User: The target is an Hpt domain-containing protein from Arthrobacter: MRKPHIGKPPLVSWTVQSTLRDDVADPAGYTSFIRTYTEMWPGRYGRLAHSIRVNDWDQAMDAALSLRSSSEMLGAVNLARLALAVEQAIRSRRLHAAGMLLPGLKSCGEDTMSVLLRGSKPAGQQHAGNRA
The starting binder is a nanobody: QVQLQESGGGLVQAGGSLRLSCAASGSGFRMNLTGWYRQAPGKQRELLASIFENGAALYADSVKDRFTISRDNAKNTVYLQINSLKPEDTAVYYCNSLDITGRRELLGYWGQGTQVTVSS

The two are predicted to dock like this:
Amino acid sequence: MRKPHIGKPPLVSWTVQSTLRDDVADPAGYTSFIRTYTEMWPGRYGRLAHSIRVNDWDQAMDAALSLRSSSEMLGAVNLARLALAVEQAIRSRRLHAAGMLLPGLKSCGEDTMSVLLRGSKPAGQQHAGNRA
Amino acid sequence: QVQLQESGGGLVQAGGSLRLSCAASGSGFRMNLTGWYRQAPGKQRELLASIFENGAALYADSVKDRFTISRDNAKNTVYLQINSLKPEDTAVYYCNSLDITGRRELLGYWGQGTQVTVSS
């Protein structure tokens, strides 16, 4: 029943990501933060998935809230939306529903980490330095 | 667990200003990425601004011309300056922070927050 042509918001807000990259006085620090953040993704997803599978509500809620808040702060809008849906399912004690959301969350998270890594590189603003 | 303490709220007239503070307690917690949120009664908690440890900041469009996020690394504290306040800014304000260098984060933990009430 789902319409495949329903527009999707971008994985990461380009305006947010470009603002963060362009305003950072220490580009190497920003790149290192993003690298570490993306490297943590498999473990963060794994903890959420495991806690849901073993019915650990407290750990599941902690993991979901952590994914949502960090995604929001980095402009990862789709990941934040999916993390919120998982959070709401956990809060309502709908563990099966939360589990059914996980494959989409995993795929979105993997794509989001890839986009964040690409956007962490300095923008190609060097072509704007064509002044004499 | 590390605890974030919000402060600086209060009752203020429309057009006024407040400076909110978010301080991390706990040994060794680094506020690598910190966000300020608010939640009005009956509404969802919304992100207002976030700031990296090095000072890079992000703002929601709805507040970008009135709110300023900043940090003092020596005090391990993040501030939100909220200017030109309107009655619609009335809410409880919360902060949340991620310590990625120690691979710790405040686990979606929302404290009591600090109340901002703007009278017309």
Where do they meet?

Model: On a mostly helical target surface that includes Leu20, Phe33, Tyr37, Met40, Ser66, Ser69 and Met73. Numbering is sequential along each chain, not an antibody scheme. Every structure and binding effect here is predicted, and none is measured.

User: Each step alters the parent, the best design so far. What about phenylalanine in place of the binder's Leu58, with arginine in place of Leu98?

Model: Leu58, in CDR2, touches target Val16, and Leu98, in CDR3, touches target Tyr37. The variant is far less likely to bind, by the model. No reliable pose emerges, and neither substitution can be blamed alone.

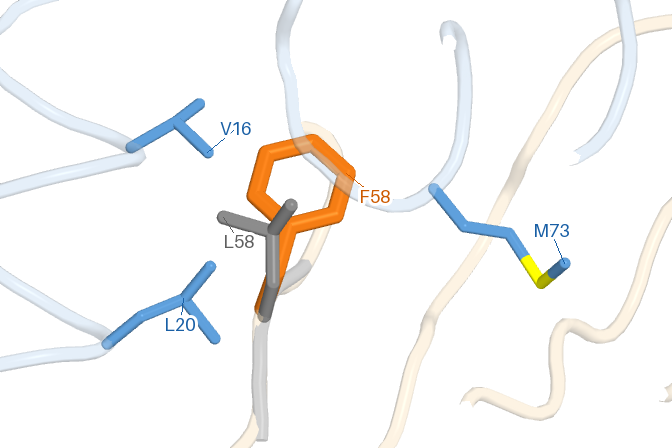
Phenylalanine replacing Leu58 near target Val16, Leu20 and Met73, with the old side chain gray, the new orange and target residues blue. Throughout, dashed lines are the polar contacts of just the one model drawn; the text counts only contacts that most of the models share.

User: Glutamate in place of Phe52?

Model: This CDR2 ring rests against target Leu20, Tyr30 and Phe33. The prediction puts the variant far behind. Its placement is uncertain, probably because a charge suits that hydrophobic patch poorly.

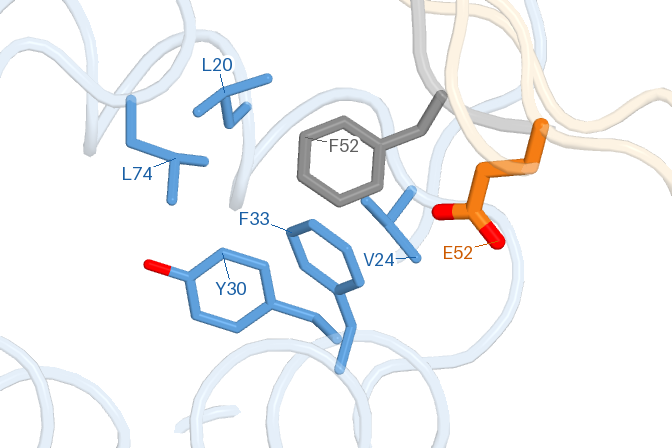
Glutamate replacing Phe52 near target Leu20, Tyr30 and Phe33.

User: Alanine in place of Gly35, with glutamine in place of Leu98?

Model: Gly35, in CDR1, grazes target Met73, while Leu98 meets target Tyr37. The pair is far inferior by the score. Alanine presses on Met73 and glutamine hydrogen-bonds to target Arg44, Ser69 and the Ser66 backbone, but the binder shifts and CDR1 loses target Phe33 and Leu74. Either substitution could be responsible.

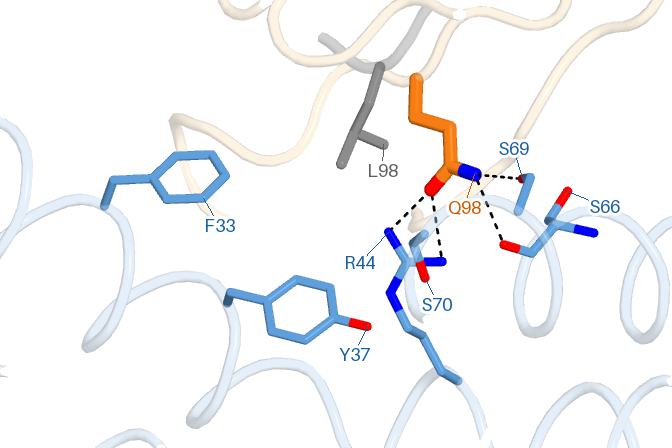
Glutamine replacing Leu98 near target Tyr37, Arg44, Ser66 and Ser69.

User: Arginine in place of Gly35?

Model: The glycine only brushes target Met73. By the model, binding becomes far less likely. There is no dependable pose, perhaps because a long, charged side chain cannot fit here.

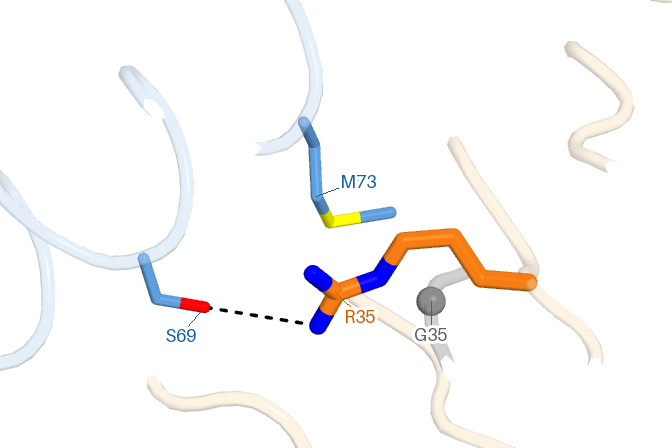
Arginine replacing Gly35 near target Ser69 and Met73.

User: Aspartate in place of Glu105?

Model: This CDR3 glutamate forms a salt bridge with target Arg44 and a hydrogen bond with Ser66. The prediction is about level, so the parent stays. The shorter aspartate merely skims target Met40, suggesting that those bonds contribute little.

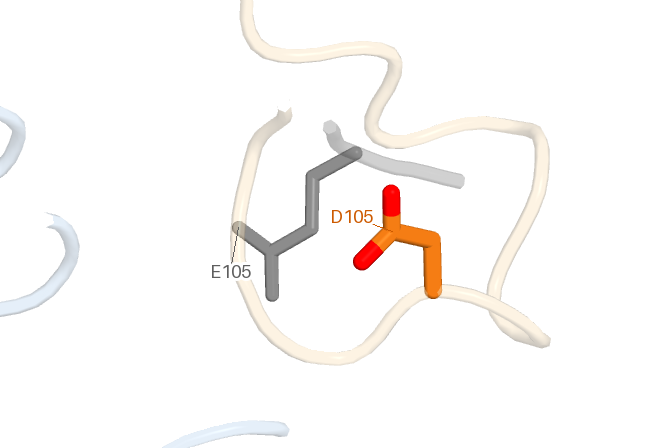
Aspartate replacing Glu105, with no target residue close enough to draw.

User: Arginine in place of Leu33, with isoleucine in place of Leu98?

Model: Leu33, in CDR1, nestles against target Phe33, Met73 and Leu74, and Leu98 against target Tyr37. This variant comes out behind in the prediction. Both new residues touch Met73, arginine also bonding to its backbone, but the pose moves and binder Asn32 and Phe52 lose target Phe33. Lost hydrophobic packing may explain it, though neither substitution is isolated.

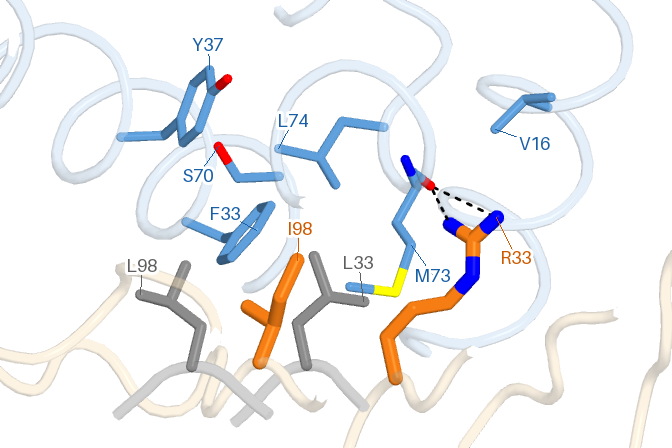
Arginine replacing Leu33 and isoleucine replacing Leu98 near target Phe33, Tyr37, Met73 and Leu74.

User: Phenylalanine in place of Gly35, with glutamine in place of Arg103?

Model: Gly35 lies just beside target Met73, and Arg103, in CDR3, leans on target Met40. By the score, the result is far inferior. No trustworthy pose appears; crowding at 35 is a plausible cause.

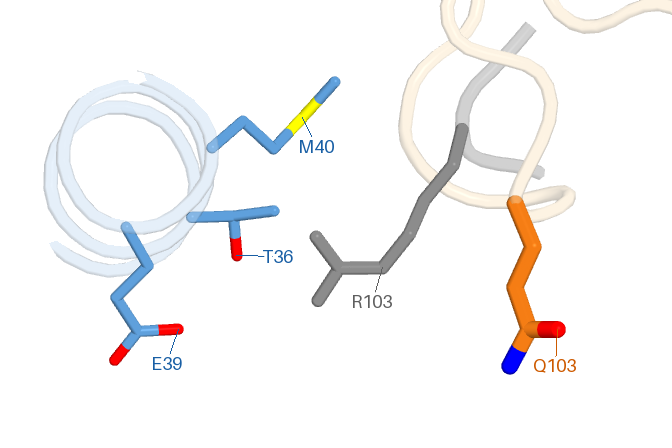
Glutamine replacing Arg103 near target Thr36, Glu39 and Met40.

User: Serine in place of Gly35?

Model: Again, only a glancing contact with target Met73 is involved. The variant falls far behind in the prediction. Serine presses against Met73, the binder shifts, and its framework Tyr37 loses a hydrogen bond to the target's Ser69 backbone. Even a small side chain seems too much.

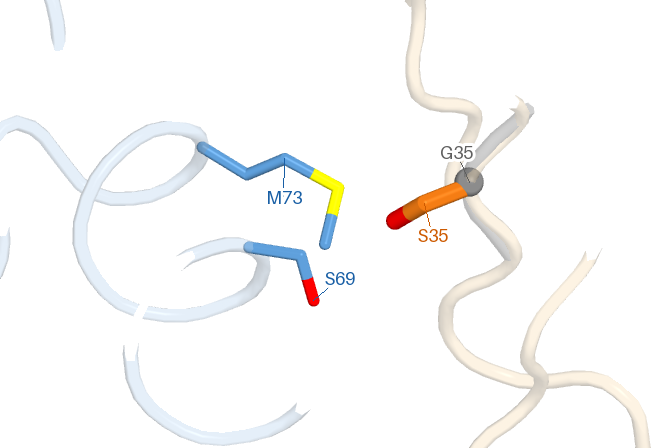
Serine replacing Gly35 near target Ser69 and Met73.

User: Histidine in place of Asn54?

Model: This CDR2 asparagine hardly reaches target Val24. The variant is more likely to bind, by the model, and becomes the parent. Histidine lies against target Asp26, and binder Glu105 gains a salt bridge with target Arg47. The ring probably covers the target's loop better.

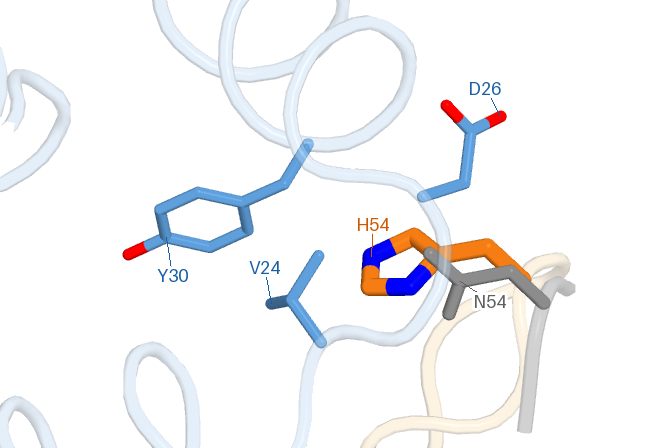
Histidine replacing Asn54 near target Val24, Asp26 and Tyr30.

User: Phenylalanine in place of Ile100?

Model: Ile100, in CDR3, sits among target Phe33, Thr36, Tyr37 and Met40. The substitution is inferior by the score. The ring touches the same residues, but binder Leu98 trades target Tyr37 for Ser70 and Met73. Isoleucine's shape may fit better, though the contacts don't settle why.

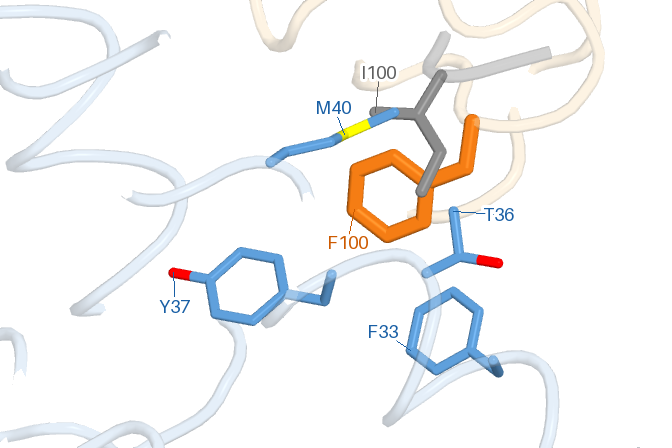
Phenylalanine replacing Ile100 among target Phe33, Thr36, Tyr37 and Met40.

User: Glutamate in place of Gly108?

Model: This CDR3 glycine has no consistent target contact. The variant comes out ahead in the prediction and is carried forward. Glutamate hydrogen-bonds to target Ser66 and Ser69, whose hydroxyls suit a carboxylate. That apparently outweighs salt bridges lost by binder Arg103 and Glu105.

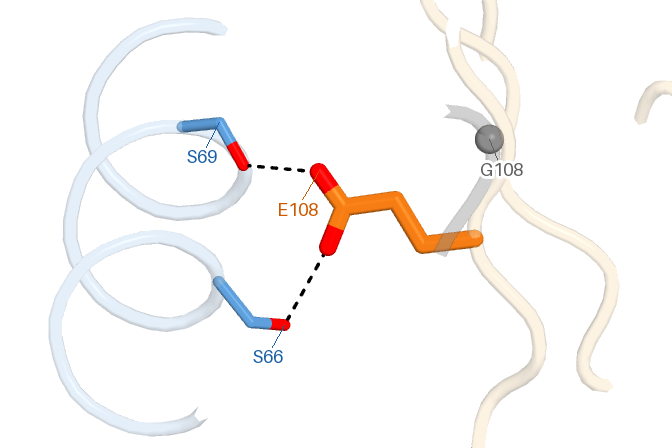
Glutamate replacing Gly108 near target Ser66 and Ser69.

User: Arginine in place of Leu58, with phenylalanine in place of Leu106?

Model: Leu58 touches target Val16, and Leu106, in CDR3, touches target Tyr37. Together they are superior by the score, and both enter the parent. Arginine keeps Val16 and hydrogen-bonds to the target's Glu72 backbone, while phenylalanine spans target Tyr37, Met40 and Arg44. Either or both may supply the gain.

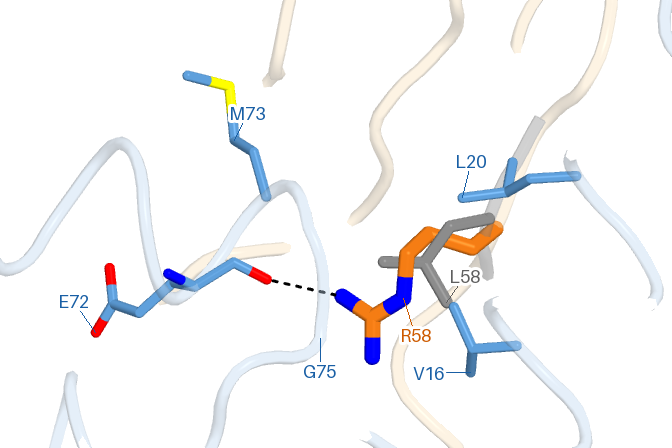
Arginine replacing Leu58 near target Val16, Glu72 and Met73.

User: Leucine in place of Glu108?

Model: The glutamate bonds to target Ser66 and Ser69. By the model, the leucine variant is less likely to bind. Leucine makes no lasting contact, presumably because its side chain cannot hydrogen-bond to the serines.

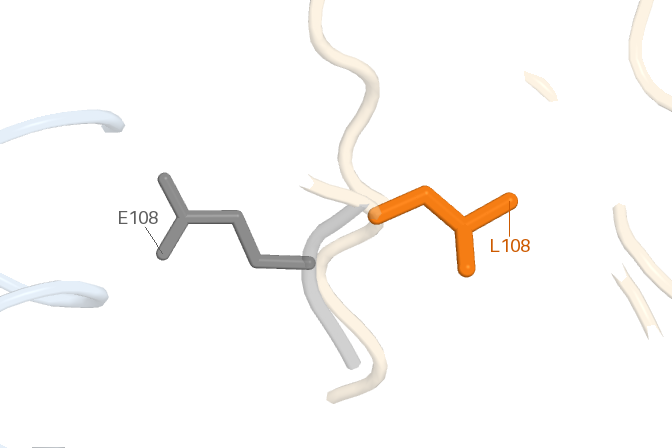
Leucine replacing Glu108, with no target residue close enough to draw.

User: Phenylalanine in place of Glu108?

Model: The same serine bonds are at stake. This one lands far behind in the prediction. The ring reaches target Leu65, Ser66 and Ser69, but binder His54 loses a backbone hydrogen bond with target Ala25. Packing seems a poor replacement for polar pairing here.

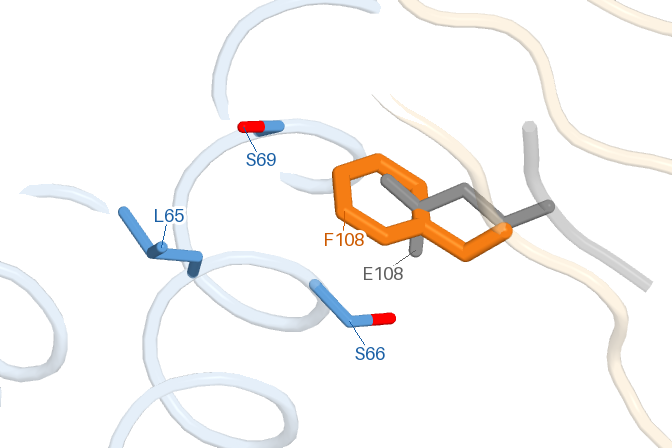
Phenylalanine replacing Glu108 near target Leu65, Ser66 and Ser69.

User: Glutamine in place of Arg58?

Model: Arginine contacts target Val16 and bonds to the Glu72 backbone. Glutamine proves inferior by the score. It only grazes target Val16 and Thr19, and binder Ser50 loses its bond to the target's Met73 backbone. Arginine's reach probably matters.

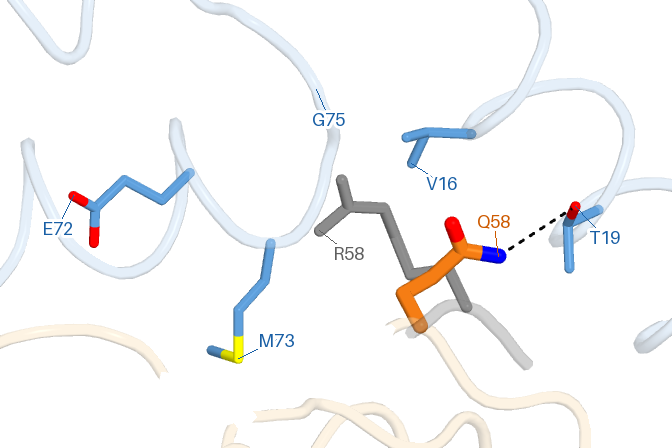
Glutamine replacing Arg58 near target Val16, Thr19 and Glu72.

User: Phenylalanine in place of Gly35, by itself?

Model: Glycine makes only faint contact with target Met73. The model finds the variant far less likely to bind. The ring meets target Ser69 and Ser70, the pose shifts, and CDR1 contacts with target Phe33 and Leu74 are lost. As with the other replacements here, lack of room is the likely cause.

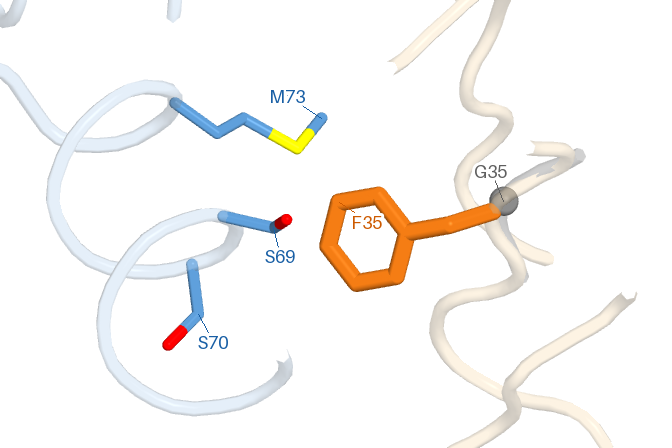
Phenylalanine replacing Gly35 near target Ser69, Ser70 and Met73.

User: Tyrosine in place of Phe106?

Model: The ring lies across target Tyr37, Met40 and Arg44. Tyrosine comes out behind in the prediction. It keeps those contacts and adds hydrogen bonds to target Arg44, Ser66 and Ser70, yet His54 loses its backbone bond to target Ala25. Burying the hydroxyl may cost more than its bonds repay.

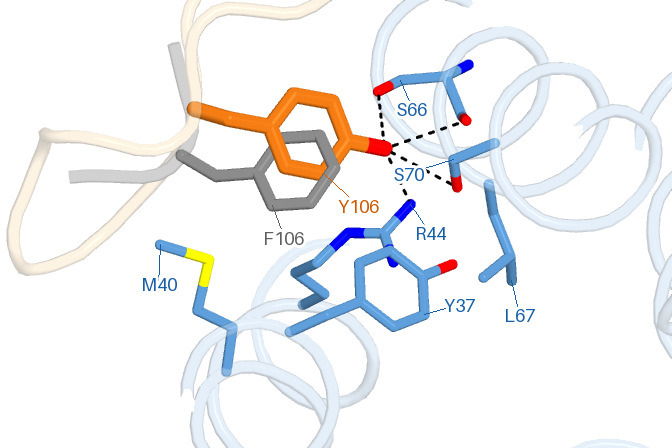
Tyrosine replacing Phe106 near target Tyr37, Met40, Arg44, Ser66 and Ser70.

User: Which design is best overall?

Model: The one carrying His54, Arg58, Phe106 and Glu108. By the model it is far more likely to bind than the start, with a confidently predicted interface: QVQLQESGGGLVQAGGSLRLSCAASGSGFRMNLTGWYRQAPGKQRELLASIFEHGAARYADSVKDRFTISRDNAKNTVYLQINSLKPEDTAVYYCNSLDITGRREFLEYWGQGTQVTVSS

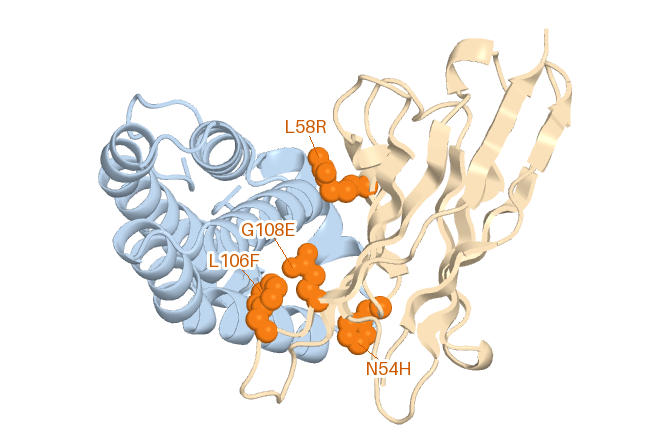
The final complex, target pale blue and binder pale orange, with side chains that differ from the start as orange spheres.

User: What does this target want from a binder?

Model: The predictions favor a hydrophobic center. Binder Leu33 and Phe52 cover the patch around target Phe33 and Leu74, Leu98 meets target Met73, and the branched Ile100 and plain aromatic Phe106 cover target Tyr37 and Met40.

Around it, they favor well-placed polar groups: binder His54 against the target loop at Asp26, a long Arg58 reaching the target's Glu72 backbone, and Glu108 pairing with target Ser66 and Ser69. Binder Tyr37 and Ser50 add hydrogen bonds to the target backbone.

They disfavor every tested replacement of binder Gly35, glutamate at 52, phenylalanine at 100, tyrosine at 106 and hydrophobic residues at 108. Extra contacts alone are no guarantee, and every variant that shifts the pose comes out behind in the prediction.